# Notebook: mutating a minibinder against shikimate kinase

Target, bacterial shikimate kinase: MNIVLIGYRGTGKSVVGKLVAEALRMKCISMDARIVEKAGMSIPDIVEKHGWTVFRDMESEVARELANVDNIVIDSGGGVIERPENIDTLRVNSRIVWLKASVATIVSRIQGGTERPSLTGGKSFTEEVAEVLERRSPKYDDAAQYEIDTDQLTPGQIADRIIEIRNQG

Starting binder: SREIIILIEKLVNKYYREIIEEGKTINQVADKILYDLRGYPVNREDAVKYIKYLLKEWVKGHI

A model of the two together, with the target as the first chain:
Amino acid sequence: MNIVLIGYRGTGKSVVGKLVAEALRMKCISMDARIVEKAGMSIPDIVEKHGWTVFRDMESEVARELANVDNIVIDSGGGVIERPENIDTLRVNSRIVWLKASVATIVSRIQGGTERPSLTGGKSFTEEVAEVLERRSPKYDDAAQYEIDTDQLTPGQIADRIIEIRNQG
Amino acid sequence: SREIIILIEKLVNKYYREIIEEGKTINQVADKILYDLRGYPVNREDAVKYIKYLLKEWVKGHI
Repeated sequence: MNIVLIGYRGTGKSVVGKLVAEALRMKCISMDARIVEKAGMSIPDIVEKHGWTVFRDMESEVARELANVDNIVIDSGGGVIERPENIDTLRVNSRIVWLKASVATIVSRIQGGTERPSLTGGKSFTEEVAEVLERRSPKYDDAAQYEIDTDQLTPGQIADRIIEIRNQG
Repeated sequence: SREIIILIEKLVNKYYREIIEEGKTINQVADKILYDLRGYPVNREDAVKYIKYLLKEWVKGHI
């Protein structure tokens, strides 16, 4: 039975996924890293050269590939829920857990880790995060069997809750 | 210049949705923005570099 982590960038899916996998003696597989490996280039470069549809098609291909593996932690891309078929594929023999965070928390975690980019597209970074989350949050909620509000939790505390979810069933 | 940078940012905001909505590549959208910069005192290579940087930052936020 797999663990699938969904949620926007900056919610800690990668760090938490590795902690869960270590504790359960499972592999943690990043969908975005798998896409990059298969394409031989970064996701922004895929979109630069081939377009958005090619990137999303590769994401769906990776979702089907990983759904055929058992006893792994899947660190999904933030937009995996944009195609409902991806969730239908991944839901088989899994627990889908939404790592949820507020706009303020996401902005803080992303800006605190790297140099802040200038305003993109005439919007503040905070406004852009808020718009993406407003559109995606209903989709994350619909896809997830479980949710964890991460705002006040450490990666270790989040991992402990996910381990408990897996052990319950 | 600062005015040219602001203009580029406005043009990126005008056209970035064509990547998702019309299936255009970053390269195709960048070319369209560069066409709209005709007549401005801008180095073409620097403009393309900055346009693509902005479009790739947008992609990162929407992966």

Every structure and every effect on binding given here is a computer prediction; nothing has been measured.

## Trial 1: Thr25Arg + Val59Arg

Predicted effect on affinity, Thr25Arg + Val59Arg: strongly detrimental. The parent sequence stays. In the parent, Thr25, in the loop after the binder's first helix, packs on the target's Lys49 and His50. Val59, on the third helix, packs on the target's Pro44, Val47 and Trp52. The variant's pose is too uncertain to read new contacts. A likely reason is that arginine's charge suits Val59's largely hydrophobic surroundings poorly.

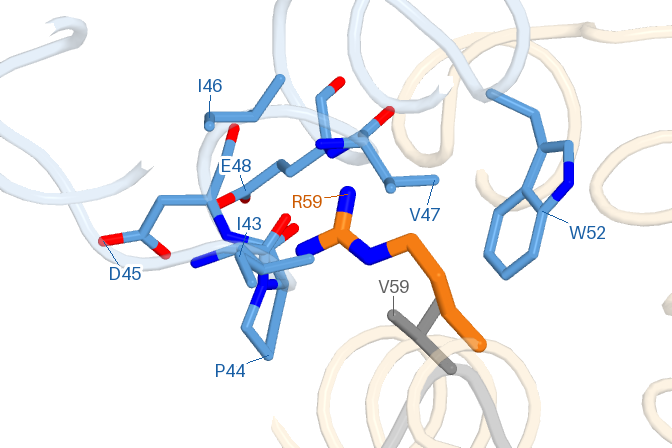
Close-up of Val59Arg laid onto the earlier pose, with the old side chain gray, the new one orange, and target residues including Pro44, Val47 and Trp52 blue. In every panel, a dashed line is a polar contact in that particular model; the text goes by what most predictions agree on, which may be fewer bonds.

## Trial 2: Ile19His + Asn27Tyr + His62Leu

In the Ile19His + Asn27Tyr + His62Leu variant, the binder's predicted hold on the target is much weaker, so the parent sequence is kept. Ile19, on helix 1, packs on the target's Trp52. Asn27, opening helix 2, bonds to the backbone of the target's Glu48 through both its own backbone and its side chain. His62, near the end of helix 3, packs on the target's Trp52, Glu128 and Val132, while its backbone hydrogen-bonds Arg56 and Arg136. No reliable pose shows what replaces these contacts. Tyrosine lacks asparagine's amide, which may cost the bonding at Glu48.

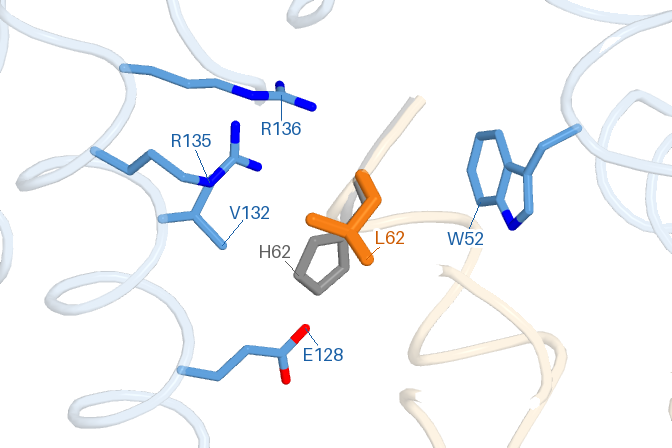
Close-up of His62Leu, with the target's Trp52, Glu128, Val132, Arg135 and Arg136.

## Trial 3: Val59Ala + His62Phe

Val59Ala + His62Phe leaves the binder's hold on the target, by prediction, looser than the parent sequence's, and the parent remains. Both positions lie on helix 3: Val59 against the target's Pro44, Val47 and Trp52, His62 against Trp52, Glu128 and Val132. The new contacts cannot be read with confidence. Alanine is smaller than valine and probably fills the space beside those target residues less well, though the trial cannot separate the two mutations.

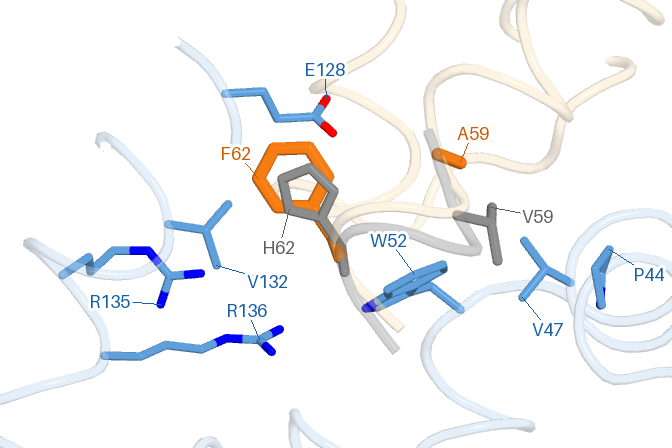
Close-up of Val59Ala and His62Phe, with target residues including Pro44, Val47, Trp52, Glu128 and Val132.

## Trial 4: Glu9Lys + Lys24Thr + Leu54Phe

The Glu9Lys + Lys24Thr + Leu54Phe variant's grip on the target is predicted to be much looser than before; the parent sequence stands. All three binder residues have only marginal contacts in the parent: Glu9 (helix 1) with the target's Ser118, Leu119 and Gly121, Lys24 (loop) with Gly51, and Leu54 (helix 3) with Ser118 and Leu119. The variant's own pose is unclear, and such slight contacts do not explain so large a loss.

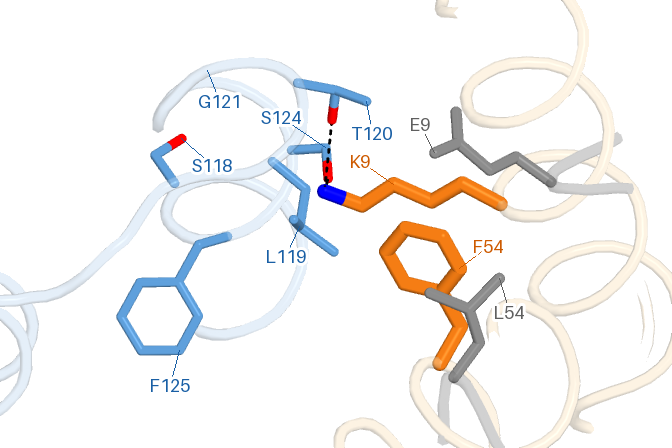
Close-up of Glu9Lys and Leu54Phe, with target residues including Ser118, Leu119, Thr120 and Gly121.

## Trial 5: Ile26Phe + Lys56Leu

For the binder in complex with the target, the Ile26Phe + Lys56Leu variant is predicted to be an affinity-reducing change, and it is not carried forward. Ile26, on helix 2, packs on the target's Val47 and Glu48 and pairs backbone to backbone with Val47. Lys56, on helix 3, forms salt bridges with the target's Asp45 and Glu48 and also packs on Pro44. The altered interface is not modelled clearly. Leucine has no charge with which to answer those two acids, a plausible part of the loss.

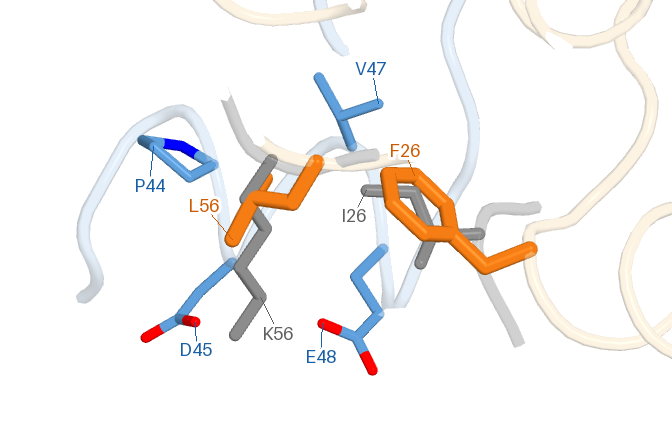
Close-up of Ile26Phe and Lys56Leu, with the target's Pro44, Asp45, Val47 and Glu48.

## Trial 6: Thr25Lys + Asn27Ser + Lys52Gln

Expected effect on affinity, Thr25Lys + Asn27Ser + Lys52Gln: detrimental. The parent sequence is retained. Here the new contacts are visible. Lys25 and Ser27 hold no lasting contact with the target, so Thr25's packing on Lys49 and His50 and Asn27's bonds to Glu48 are gone. Gln52, on helix 3, merely grazes Glu48, where Lys52 made a salt bridge. Elsewhere, the binder's Ile26 loses its backbone bond to Val47, while its Arg17 gains a salt bridge with the target's Glu131. The gains apparently do not repay the losses around Glu48.

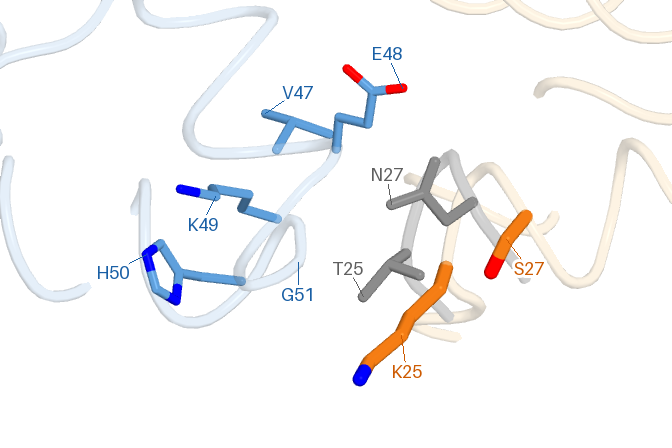
Close-up of Thr25Lys and Asn27Ser, with the target's Val47, Glu48, Lys49, His50 and Gly51.

## Trial 7: Asn27Ser + Lys60His

In the Asn27Ser + Lys60His variant, the binder's hold on the target is predicted to be weaker, and the parent sequence stays in place. Asn27 again gives up its place beside the target's Glu48. Lys60, on helix 3, packs on the target's Pro44 in the parent. The model does not settle on a pose that shows what serine and histidine do instead. Serine is shorter and lacks the amide, so it probably cannot replace asparagine's bonding, but Lys60His may contribute too.

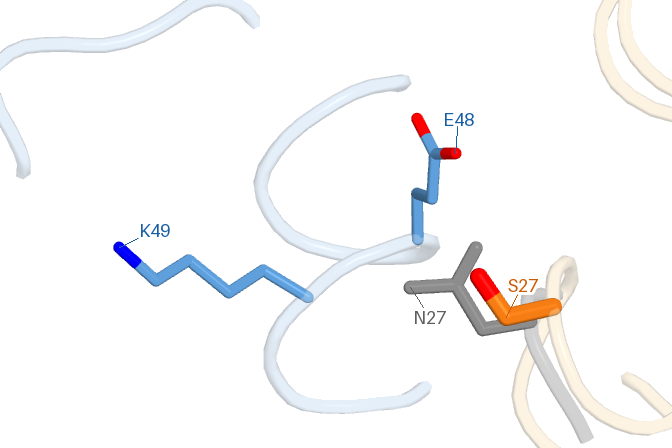
Close-up of Asn27Ser, with the target's Glu48 and Lys49.

## Trial 8: Gly23Asp + His62Lys

Gly23Asp + His62Lys leaves the binder's hold on the target, by prediction, much tighter than the parent sequence's. This variant becomes the new parent. Gly23, in the loop after helix 1, has no lasting target contact; Asp23's side chain hydrogen-bonds the backbone of the target's Trp52 and Thr53, and Thr53's side chain. Lys62 keeps its backbone bonds to Arg56 and Arg136 and packs on Trp52 and Val132, although it lies near the like-charged Arg135. The binder's Val59 loses its packing on Pro44 and Trp52. Asp23's new polar bonds likely help, but the two mutations are not tested apart.

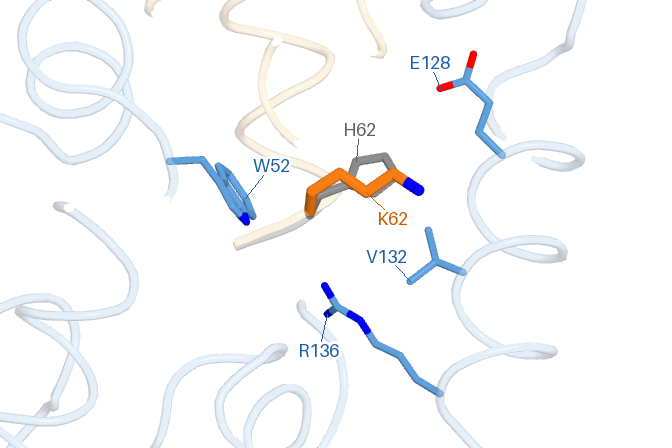
Close-up of His62Lys, with the target's Trp52, Glu128, Val132 and Arg136.

## Trial 9: Asn13Glu + Gln28Glu

The Asn13Glu + Gln28Glu variant's grip on the target is predicted to be much looser than before, so the parent from trial 8 remains. Asn13, on helix 1, packs on the target's Thr120. Gln28, on helix 2, has no lasting target contact. With no dependable pose for the variant, the contacts give no explanation, and the trial cannot say which glutamate matters.

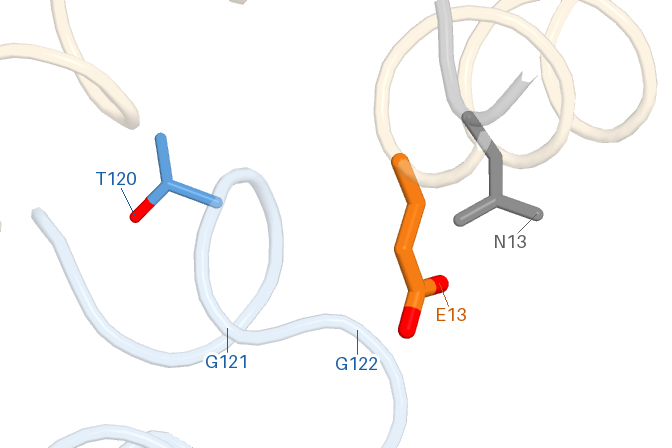
Close-up of Asn13Glu, with the target's Thr120, Gly121 and Gly122.

## Trial 10: Asn13Glu + Tyr16Lys + Gly61Leu

For the binder in complex with the target, the Asn13Glu + Tyr16Lys + Gly61Leu variant is predicted to be an affinity-enhancing change, and it becomes the parent sequence. On helix 1, Glu13 hydrogen-bonds Thr120 and packs on Gly122, while Lys16 exchanges Tyr16's packing on Thr120 for a salt bridge with the target's Glu128. On helix 3, Leu61 keeps glycine's backbone bond to Tyr8 and adds packing on Phe125 and Glu128. New charge pairing and greasy contact plausibly help together; no single mutation can be credited. Asn13Glu is at least tolerated in this company.

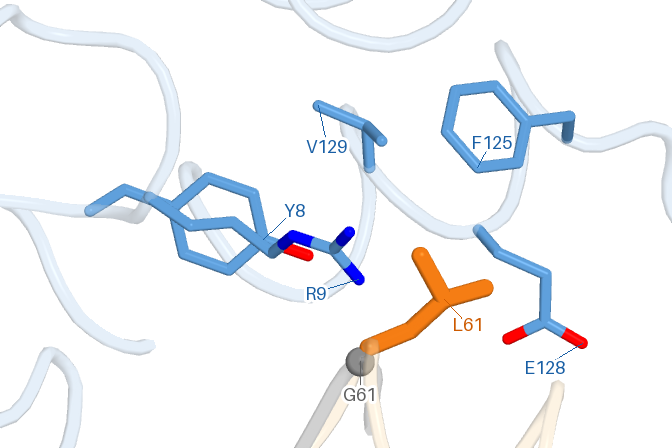
Close-up of Gly61Leu, with the target's Tyr8, Arg9, Phe125, Glu128 and Val129.

## Trial 11: Glu13Ser + Val59Glu + Lys60His

Predicted effect on affinity, Glu13Ser + Val59Glu + Lys60His: strongly detrimental. The parent from trial 10 is kept. There, Glu13 bonds to the target's Thr120, Val59 packs on Val47, and Lys60 packs on Pro44 while its backbone bonds to Arg9. The variant's contacts are too uncertain to describe. A charged glutamate probably sits poorly against Val47, though the other two mutations may share the cost.

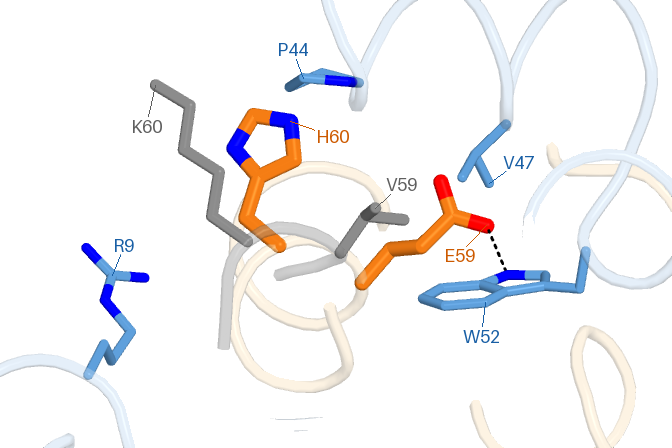
Close-up of Val59Glu and Lys60His, with the target's Arg9, Pro44, Val47 and Trp52.

## Trial 12: Ile26Leu + Tyr50Leu

In the Ile26Leu + Tyr50Leu variant, the binder's hold on the target is predicted to be weaker, and the parent sequence is unchanged. Leu26 keeps the backbone pairing with the target's Val47 and the packing on Glu48, but loses its packing on Val47. Tyr50, at the start of helix 3, only brushes Leu119, and Leu50 does not hold even that. Farther off, the binder's Lys62 loses salt bridges with Glu128 and Glu131, a loss of charge pairing that may weigh most.

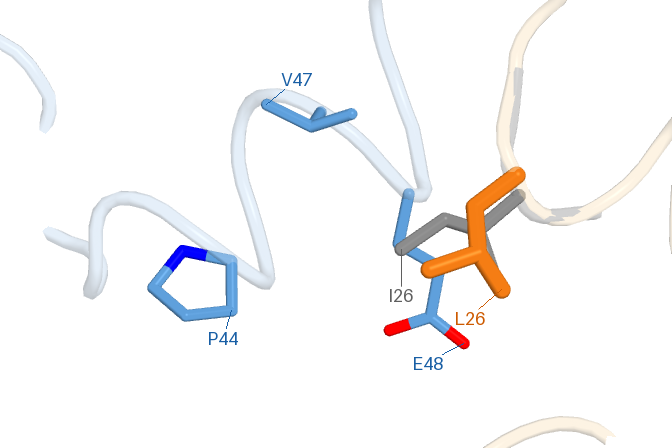
Close-up of Ile26Leu, with the target's Pro44, Val47 and Glu48.

## Trial 13: Lys10Glu + Ile20Met

Lys10Glu + Ile20Met leaves the binder's hold on the target, by prediction, tighter than the parent sequence's, and is carried forward as the new parent. Both positions are on helix 1. Residue 10 has only a fleeting contact with the target's Thr120 before and after, and Met20 packs on Trp52 as Ile20 did. Lys62 even loses its salt bridge with Glu131. The contacts therefore do not explain the gain.

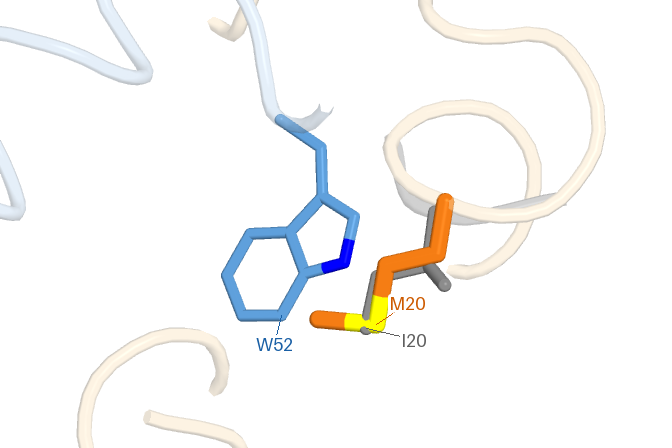
Close-up of Ile20Met, with the target's Trp52.

## Trial 14: Glu10Gln + Asn27Lys + Glu57Ile

The Glu10Gln + Asn27Lys + Glu57Ile variant's grip on the target is predicted to be much looser than before, leaving the parent from trial 13 in place. Lys27 hardly meets the target's Glu48, and asparagine's backbone and side-chain bonds there vanish. Ile57, on helix 3, still packs on Leu119 as Glu57 did; Gln10 has no lasting contact. Lys62 regains its salt bridge with Glu131, yet this does not compensate. A positive charge at 27 seems a poor substitute for asparagine's hydrogen bonding.

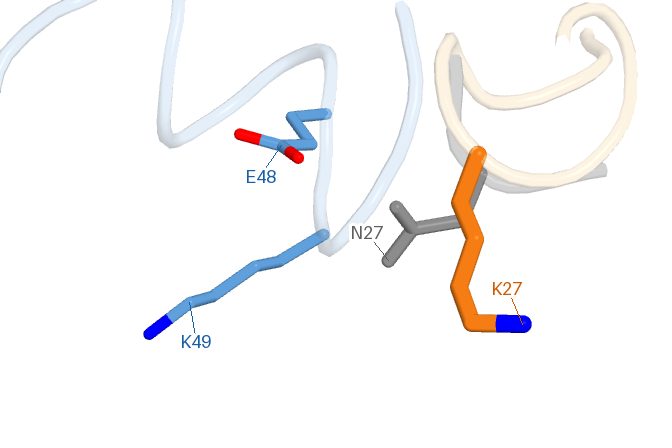
Close-up of Asn27Lys, with the target's Glu48 and Lys49.

## Trial 15: Glu13Ile + Asn27Phe + Lys56Val

For the binder in complex with the target, the Glu13Ile + Asn27Phe + Lys56Val variant is predicted to be a strongly affinity-reducing change; the parent sequence stays. Ile13 loses the hydrogen bond to the target's Thr120. Phe27 only skims Glu48, without asparagine's bonds. Val56 still packs on Pro44 but drops the salt bridges with Asp45 and Glu48. Three hydrophobic side chains replace polar or charged partners, which probably accounts for much of the loss, in unknown shares.

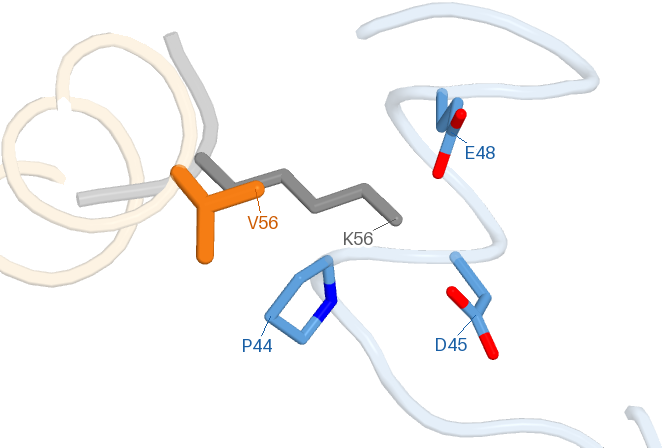
Close-up of Lys56Val, with the target's Pro44, Asp45 and Glu48.

## Trial 16: Ile26Tyr + Glu57Leu

Expected effect on affinity, Ile26Tyr + Glu57Leu: strongly detrimental. The parent sequence is retained. Tyr26 still packs on the target's Val47 and Glu48, and its side chain bonds to the backbone of Pro44, but the backbone pairing with Val47 is lost. Its neighbors suffer too: Asn27 loses its backbone bond to Glu48, and Thr25 its packing on Lys49 and His50. Leu57 packs on Pro117 as well as Leu119. Tyrosine's bulk may disturb this stretch of the binder.

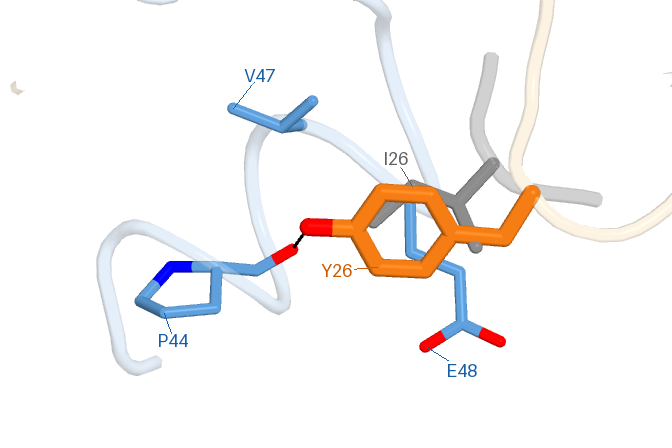
Close-up of Ile26Tyr, with the target's Pro44, Val47 and Glu48.

## Trial 17: Ile19Tyr + Leu61Asp

In the Ile19Tyr + Leu61Asp variant, the binder's hold on the target is predicted to be much weaker, and the parent from trial 13 stands. Tyr19 packs on the target's Val47 and bonds to the backbone of Glu48, more than Ile19 manages. Asp61 keeps the backbone bond to Tyr8 and the packing on Phe125 and Glu128, and adds salt bridges with Arg9 and Arg116. Against this, Asp23 loses its bonds to Trp52 and Thr53, and Asp61 lies near like-charged Glu128, a probable source of repulsion.

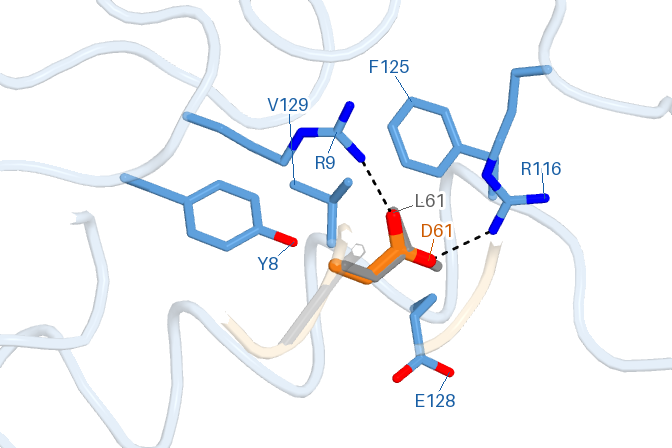
Close-up of Leu61Asp, with target residues including Tyr8, Arg9, Arg116, Phe125 and Glu128.

## The best design

The best design is the trial 13 variant, predicted to bind much more strongly than the starting binder. It carries Lys10Glu, Asn13Glu, Tyr16Lys, Ile20Met, Gly23Asp, Gly61Leu and His62Lys.

Final binder: SREIIILIEELVEKYKREIMEEDKTINQVADKILYDLRGYPVNREDAVKYIKYLLKEWVKLKI

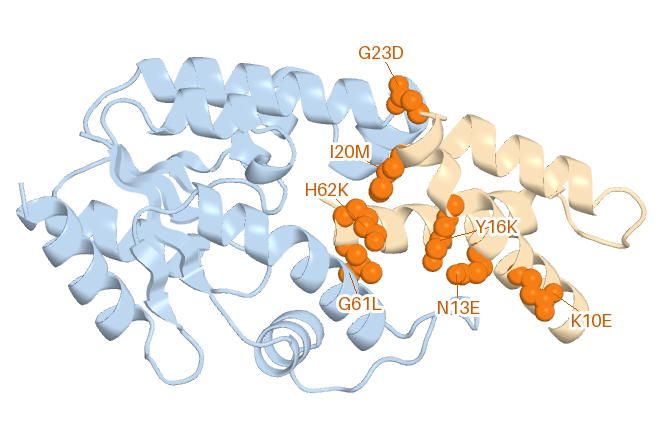
The whole final complex, target pale blue and binder pale orange, with the side chains that differ from the start as orange spheres.

## What this target wants from a binder

The predictions favor keeping Ile26 and Asn27, which pair with the backbone of the target's Val47 and Glu48. Every replacement tried at either position sits in a losing set, even when some contact survives. Lysines at 52 and 56 suit the acidic Asp45 and Glu48; the uncharged substitutes tried there also lose. Val59 calls for a compact hydrophobic side chain: arginine, glutamate and the smaller alanine all appear in weaker variants.

At the other end of the interface, the favored pattern is lysine at 16 and 62 near Glu128, leucine at 61 against Phe125, and glutamate at 13 beside Thr120. In the loop, aspartate at 23 reaches Trp52 and Thr53. What to avoid is trading these polar or charged partners for hydrophobic ones, or putting a negative charge at 61. Nearly all of this rests on mutations made together, so each position's own share remains uncertain.